# Reading a nanobody interface, mutation by mutation

The target is a helix-turn-helix domain-containing protein from Aeromicrobium, possibly just one domain of it. The site spans helices, loops and some strand residues.

Target sequence: MTAPKPRNPDAITLAEAAQLLGLSQIRVTRLRREGLLTRLDGYPSYSRSDVQAFIDNPWINGRQAALVLGVSHNRVCQLAQDEKIPVHQTASGHRVYRLQQLQVVANARRVRLRGERI

Starting nanobody: QVQLVESGGGLVQPGGSLRLSCAASGSNFRINFYGWYRQAPGKQRELVAHILSDGSTDYADSVKGRFTISRDNAKNTVYLQMNSLKPEDTAVYYCNERRFRLDLDFDDPGGYYNSWGQGTQVTVSS

The predicted pose of the binder on its target:
């Protein structure tokens, strides 16, 4: 069955989303099931702008967050538990972080903690 | 495959300057983290500087005020400007790339890929 040309210019197929992300279709489906990508109603069922936003500002895990914040992974867990950094939980309960949000926090922490010159 | 190619090392007198370059050949340069590490003879490899995707930087205490890391997203290149060089800066300098995994593999505790260059020698002596 061939799909008609999209009526929504932002709508893309699973295969196109996978190509843009550089991931398998199975991996893209997993991101959607975890609530990290939106599935549109109808066909094609992915958004080009949503996929591009994920590429530009990805969700990252706790070990990546530790690198961004310059702290141990255990410290990331403590900060998230104490609500000192923004955190999101996936549908399966894993903690994930928005890269750009954490970069803002990391920069603010470096200035306050190290007393960097302005 | 990602390749990191360092250049710009050499022999320099104390107080001199060098600029190291690291050309990255992989995709998604803009969102990756890059760093410079160094290893002197008989010592462990240590972080010198790193630069995040938003341009934020961090430095080892021993090089603050003397070294500057920067990136050029158009050229997929990371730089280390080294000023006021001292004999203790003598080492092999390595470029490092930390590539974020977009698939968020929750069963793998790593969450990113590391790549290293081959290194470039910096020697500071009279």
């Amino acid at each position: 069955m061939t799909a008609p040309k999209p009526r929504n210019p932002d709508a893309i197929t699973l295969a196109e989303a996978a190509q843009l992300l550089g991931l398998s279709q199975i991996r893209v489906t997993r991101l959607r099931r975890e609530g990290l990508l939106t599935r549109l109603d109808g066909y094609p069922s992915y958004s080009r702008s949503d996929v591009q936003a994920f590429i530009d500002n990805p969700w990252i895990n706790g070990r990546q967050a530790a690198l961004v914040l310059g702290v141990s992974h255990n410290r990331v867990c403590q900060l998230a538990q104490d609500e000192k950094i923004p955190v999101h939980q996936t549908a399966s309960g894993h903690r994930v972080y928005r890269l750009q949000q954490l970069q803002v926090v990391a920069n603010a922490r470096r200035v306050r903690l190290r007393g960097e010159r302005i | 495959q990602v390749q990191l190619v360092e250049s710009g090392g050499g022999l320099v007198q104390p107080g001199g300057s060098l600029r190291l370059s690291c050309a990255a050949s992989g995709s998604n340069f803009r969102i990756n983290f890059y760093g410079w590490y160094r290893q002197a003879p008989g010592k462990q490899r240590e972080l010198v500087a790193h630069i995040l995707s938003d341009g934020s930087t961090d430095y080892a205490d021993s090089v603050k005020g003397r070294f500057t890391i920067s990136r050029d997203n158009a050229k997929n290149t990371v730089y280390l400007q080294m000023n006021s060089l001292k004999p203790e800066d003598t080492a092999v300098y390595y470029c490092n790339e930390r590539r974020f995994r977009l698939d968020l593999d929750f069963d793998d505790p790593g969450g990113y890929y590391n790549s290293w260059g081959q290194g470039t020698q910096v020697t500071v002596s009279s």

Every structure and outcome here is a computed prediction, not a laboratory measurement. Numbering is sequential along each chain, without an antibody scheme, and residues belong to the binder unless marked as the target's. Each step mutates the binding loops (CDRs) of the parent, the best design so far, which stays until a variant beats it.

## Step 1: L to N at position 104, D to W at 105

Q: The starting design has no reliable pose, so its contacts are unknown. How would these CDR3 mutations change engagement?

A: They weaken predicted engagement. No pose emerges to explain why.

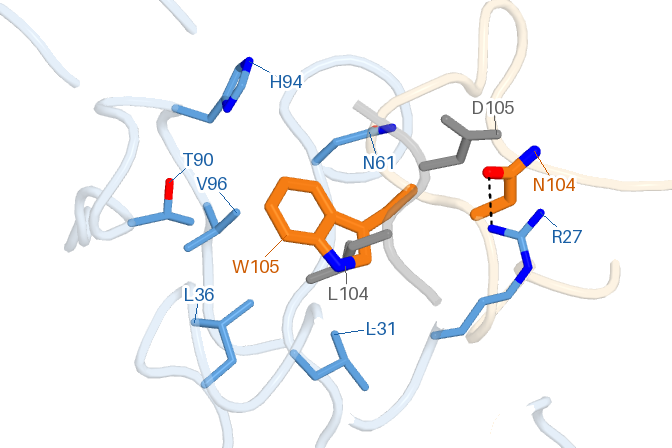
L to N at 104 and D to W at 105 near target R27, L31 and N61, with old side chains gray, new ones orange and target residues blue. Throughout, dashed lines are the polar contacts of just the one model drawn; the text goes by what most predictions agree on, which may be fewer bonds.

## Step 2: R to I at position 98, G to D at 110

Q: Does making CDR3 more negative gain or lose affinity?

A: Neither; predicted affinity is about the same, and placement remains uncertain.

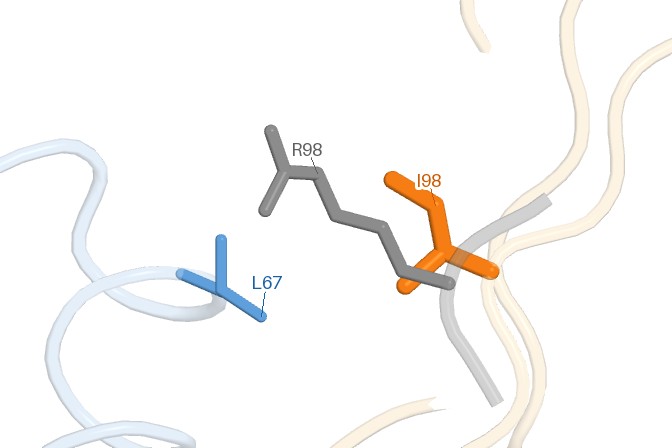
R to I at 98, with target L67.

## Step 3: F to L at position 106

Q: How does removing this CDR3 ring change affinity?

A: It probably lowers predicted affinity, with no dependable contacts to interpret.

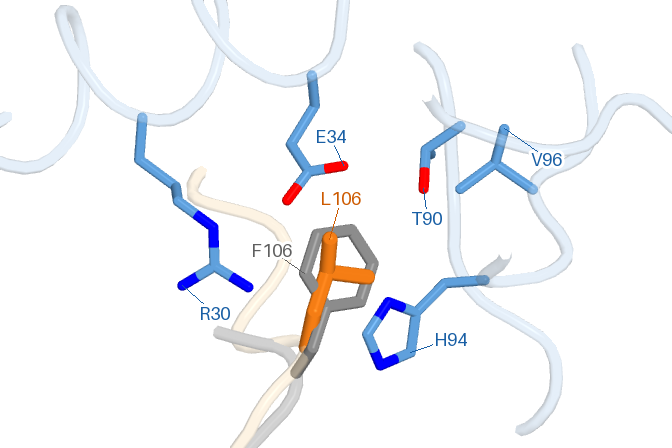
F to L at 106, with target R30, H94 and V96.

## Step 4: R to I at position 98, L to G at 104

Q: How would removing a charge and a leucine from CDR3 change engagement?

A: Modelled engagement is essentially unchanged, and the pose stays unresolved.

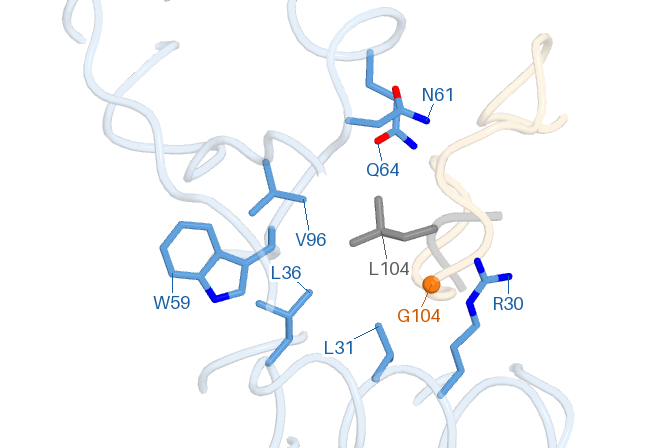
L to G at 104, with target L31, W59 and N61.

## Step 5: L to K at position 52, G to Y at 110

Q: Neither L52 in CDR2 nor G110 in CDR3 has known contacts. Does this variant gain or lose affinity?

A: It gains predicted affinity and becomes the parent. A credible pose appears, with K52 hydrogen-bonding to the backbone of target L67 and V68. Y110 finds no lasting partner, so lysine may be the anchor, though this step cannot separate the two.

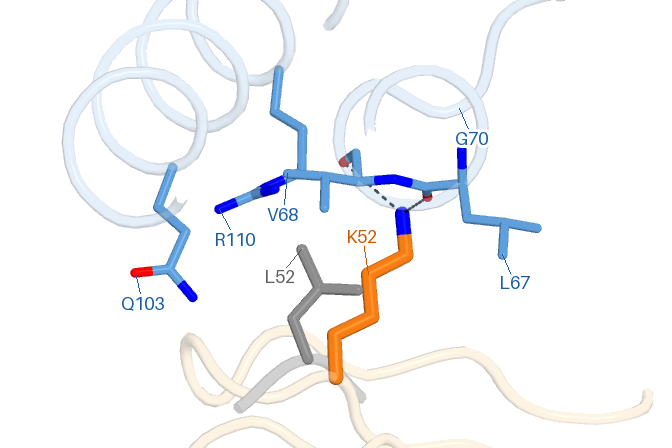
L to K at 52, with target L67 and V68.

## Step 6: D to N at position 103

Q: D103 in CDR3 lies against target L23 and forms a salt bridge with target R27. How does neutralizing it change affinity?

A: Predicted affinity falls sharply, and the pose becomes uncertain. Asparagine is similar in size, suggesting that this parent depends on the charge.

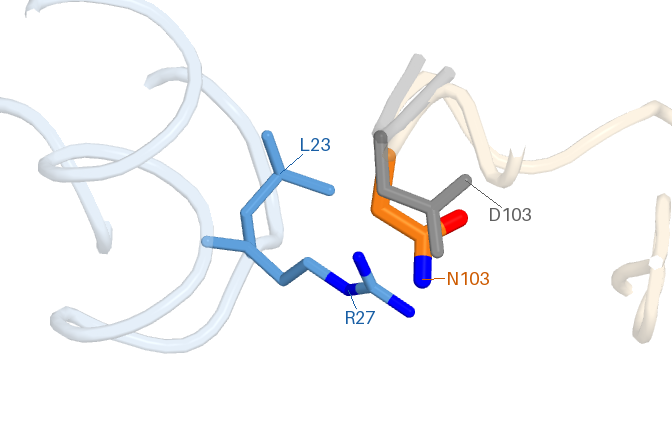
D to N at 103, with target L23 and R27.

## Step 7: P to E at position 109

Q: The backbone of P109 in CDR3 hydrogen-bonds to target R63. How would glutamate change engagement?

A: It greatly weakens modelled engagement, leaving no reliable pose. Proline's rigidity may help shape the loop.

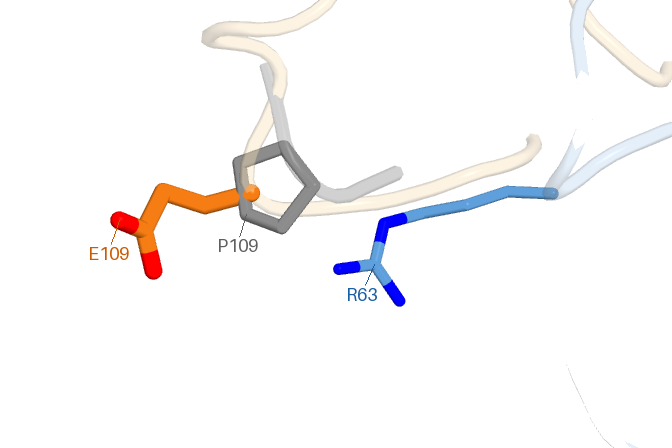
P to E at 109, overlaid on the earlier pose beside target R63.

## Step 8: F to T at position 100, L to V at 102, D to I at 103, F to A at 106

Q: In CDR3, F100 touches target Q64 and V68; L102, target L23, F54 and P58; and F106, target N61, H94 and V96. D103 pairs with target R27. Does replacing all four gain or lose affinity?

A: Predicted affinity drops steeply, and no clear pose remains. Losing hydrophobic bulk and a salt bridge is a plausible cause, but no single mutation can be blamed.

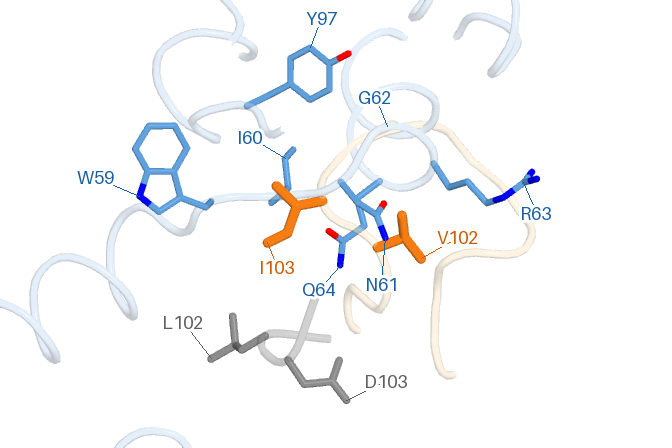
D to I at 103 and L to V at 102, overlaid on the earlier pose near target W59, N61 and Q64.

## Step 9: S to Y at position 56

Q: S56 in CDR2 only grazes target R110. How does tyrosine change affinity?

A: It raises predicted affinity and is carried forward. Y56 rests against target R110, probably because its broad ring reaches arginine surface that serine cannot.

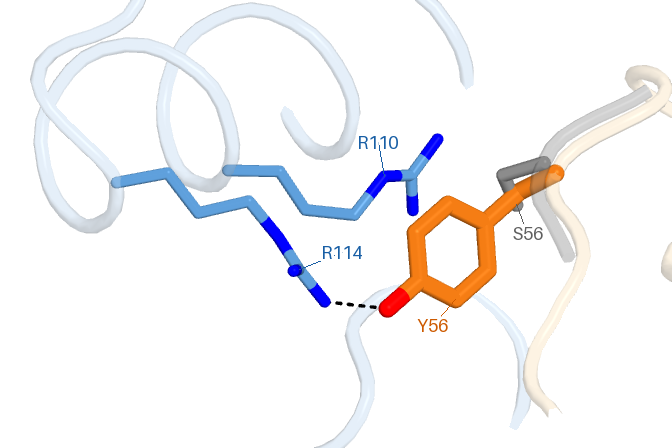
S to Y at 56, with target R110 and R114.

## Step 10: R to N at position 101, D to N at 103

Q: In CDR3, R101 bonds through its backbone to target Q64 and sits near target R27, the partner of D103. How would neutralizing both change engagement?

A: Computed engagement weakens greatly, and placement becomes unreliable. Any relief of repulsion between the arginines apparently fails to offset the lost salt bridge.

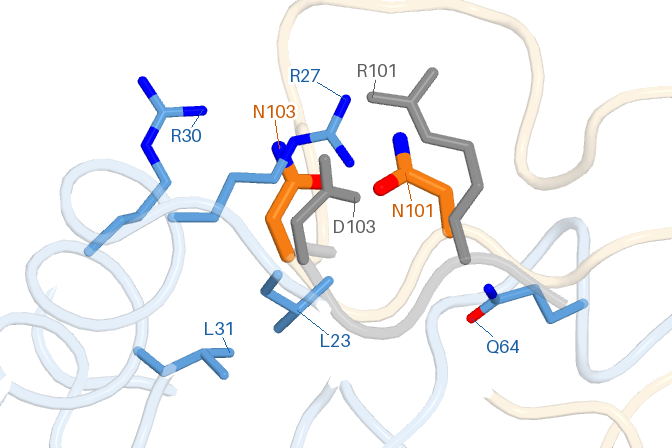
R to N at 101 and D to N at 103, with target R27 and Q64.

## Step 11: D to N at position 103

Q: D103 still contacts target L23 and R27, but the parent now carries Y56. Does repeating step 6 gain or lose affinity?

A: It loses predicted affinity, though less severely. N103 touches both residues without the salt bridge, the likely cost, while F106 shifts from target N61 to target R30.

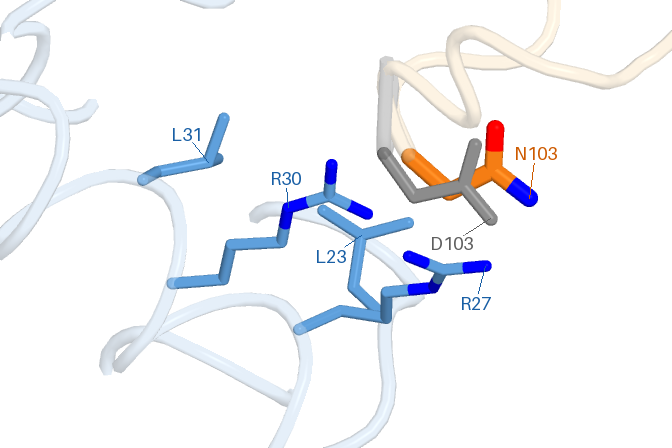
D to N at 103, with target L23, R27 and R30.

## Step 12: R to I at position 98, D to N at 103, L to A at 104, G to S at 111

Q: In CDR3, R98 grazes target L67 and D103 pairs with target R27. L104 touches target L31, W59, I60 and N61. The backbones of L104 and G111 bond to target R30 and Q64, respectively. How do these mutations change affinity?

A: Predicted affinity rises greatly, and all four enter the parent. S111 keeps the backbone bond, nestles against target Q64 and hydrogen-bonds to target N61. I98 and N103 make only light contact, and A104 retains target L31. F106 trades target N61 for target E34 and T90, while P109 loses its bond to target R63.

The serine bond and a resettled loop may outweigh the missing salt bridge, but the credit belongs to the combination.

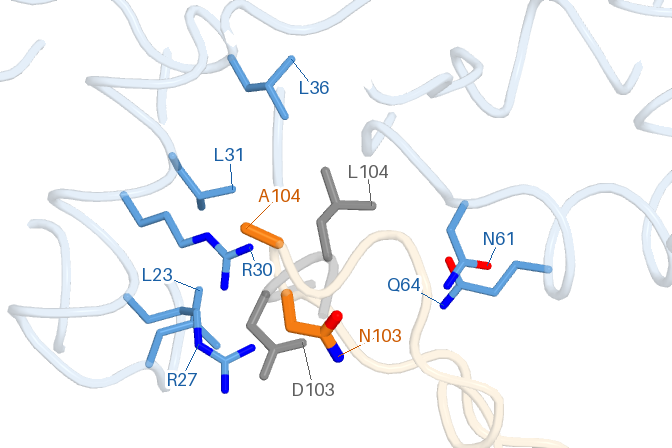
L to A at 104 and D to N at 103, with target R27, L31 and N61.

## Step 13: S to I at position 53, Y to R at 56, D to E at 105, S to T at 111

Q: In CDR2, S53 hydrogen-bonds to target Q103 and Y56 covers target R110. In CDR3, D105 pairs with target R27 and R30, and S111 bonds to target N61 and Q64. How would replacing them change engagement?

A: Predicted engagement is far weaker, with no settled pose. Disrupted hydrogen bonds or repulsion between R56 and target R110 could contribute.

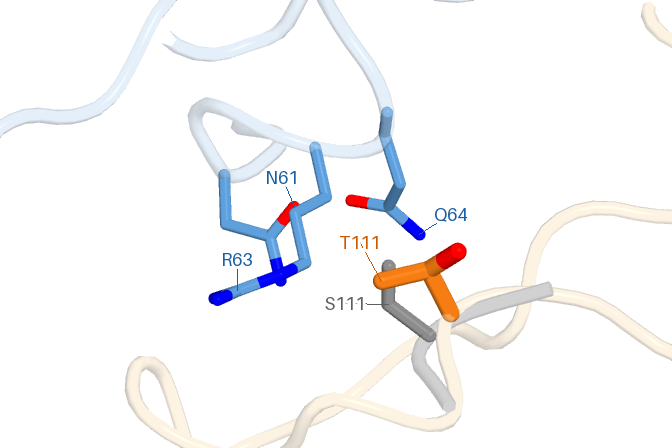
S to T at 111, with target N61, R63 and Q64.

## Step 14: F to L at position 33

Q: F33 in CDR1 lies against target L67 and V68. Does the leucine variant gain or lose affinity?

A: It loses much predicted affinity. L33 holds no steady contact, suggesting that it falls short of this hydrophobic helix patch.

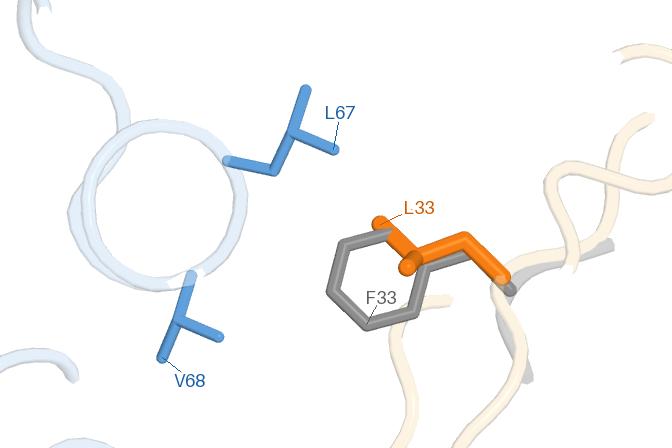
F to L at 33, with target L67 and V68.

## Step 15: D to Y at position 54

Q: D54 in CDR2 touches target Q103 and forms a salt bridge with target R110. How does tyrosine change affinity?

A: It sharply lowers computed affinity. Y54 meets target Q103 and A106 and bonds to the backbone of target V68, but K52 loses its own bond there and F33 leaves target L67. These losses, with the salt bridge, probably outweigh the gains.

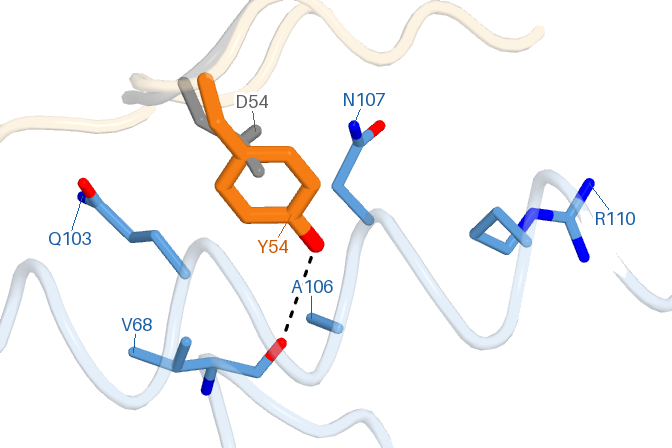
D to Y at 54, with target V68, Q103 and R110.

## Step 16: F to I at position 33

Q: F33 still covers target L67 and V68. How would isoleucine change engagement?

A: Modelled engagement weakens greatly. I33 only brushes target L67, and K52 loses its bond to target V68. Together with step 14, this suggests that the ring's reach matters beyond hydrophobicity.

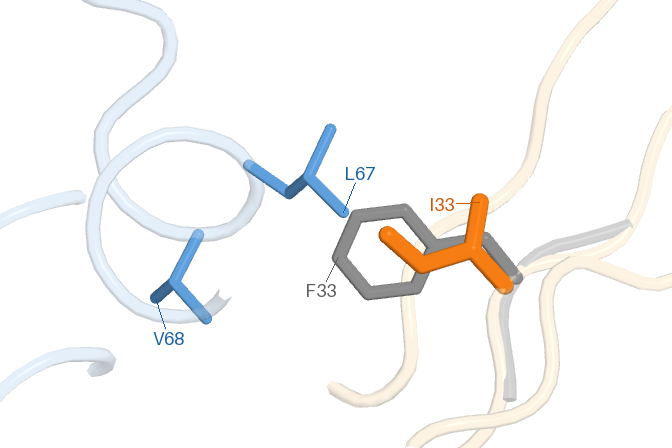
F to I at 33, with target L67 and V68.

## Step 17: R to N at position 101

Q: R101 remains near target R27, its backbone bonded to target Q64. Does the asparagine variant gain or lose affinity?

A: It gains predicted affinity and becomes the parent. N101 keeps the bond, the backbones of L102 and A104 now bond to target R27, and N103 bonds to the backbone of target S24, although L102 leaves target F54. Reduced repulsion probably lets the loop settle, and unlike in step 10, this parent has no D103 salt bridge to lose.

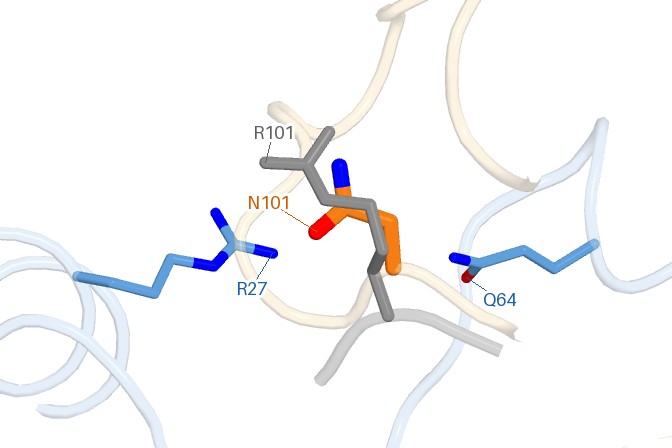
R to N at 101, with target R27 and Q64.

## Step 18: K to L at position 52, Y to V at 56

Q: In CDR2, K52 bonds to the backbone of target L67 but sits near positive target R110, which Y56 covers. How do these aliphatic replacements change affinity?

A: They probably lower predicted affinity. Both merely skim target R110. Losing the bond and ring contact seems to outweigh reduced repulsion and a new backbone bond from D107 to target R63.

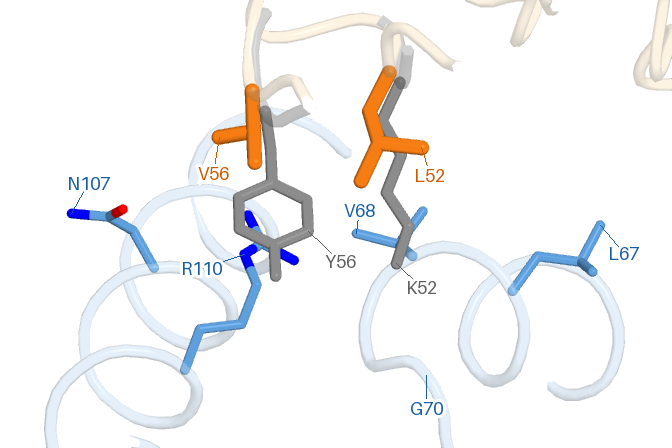
K to L at 52 and Y to V at 56, with target L67 and R110.

## What the predictions favor

The best design comes from step 17 and is predicted to bind far better than the start. It carries K52, Y56, I98, N101, N103, A104, Y110 and S111.

Final nanobody: QVQLVESGGGLVQPGGSLRLSCAASGSNFRINFYGWYRQAPGKQRELVAHIKSDGYTDYADSVKGRFTISRDNAKNTVYLQMNSLKPEDTAVYYCNEIRFNLNADFDDPYSYYNSWGQGTQVTVSS

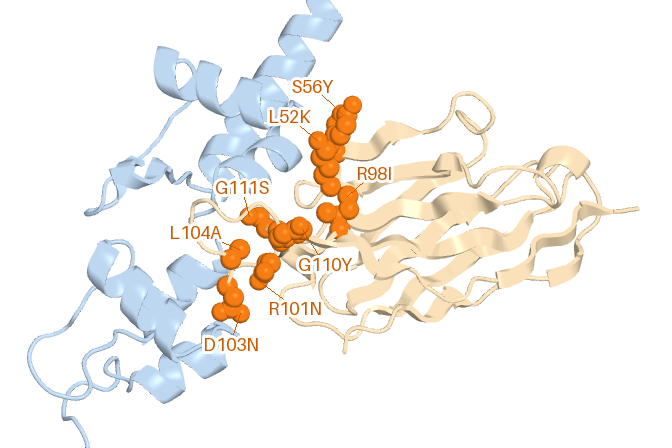
The final complex, with the target pale blue, the binder pale orange and side chains that differ from the start as orange spheres.

The predictions favor aromatic rings at position 33, against target L67 and V68, and at 56, against target R110. Nearby, they favor an acid at 54 for that arginine, with K52 and S53 supplying hydrogen bonds.

In CDR3, the modelled interface uses F100 and F106 for packing, D105 to pair with target R30, and small, polar S111 beside target N61 and Q64, though their individual contributions are not isolated in this pose. Proline is favored at 109, and neutral asparagine at 101 once the loop is remodelled.

The predictions argue against shrinking F33, putting a bulky neutral residue at 54, restoring positive charge beside target R27, or removing the D103 charge without compensating mutations.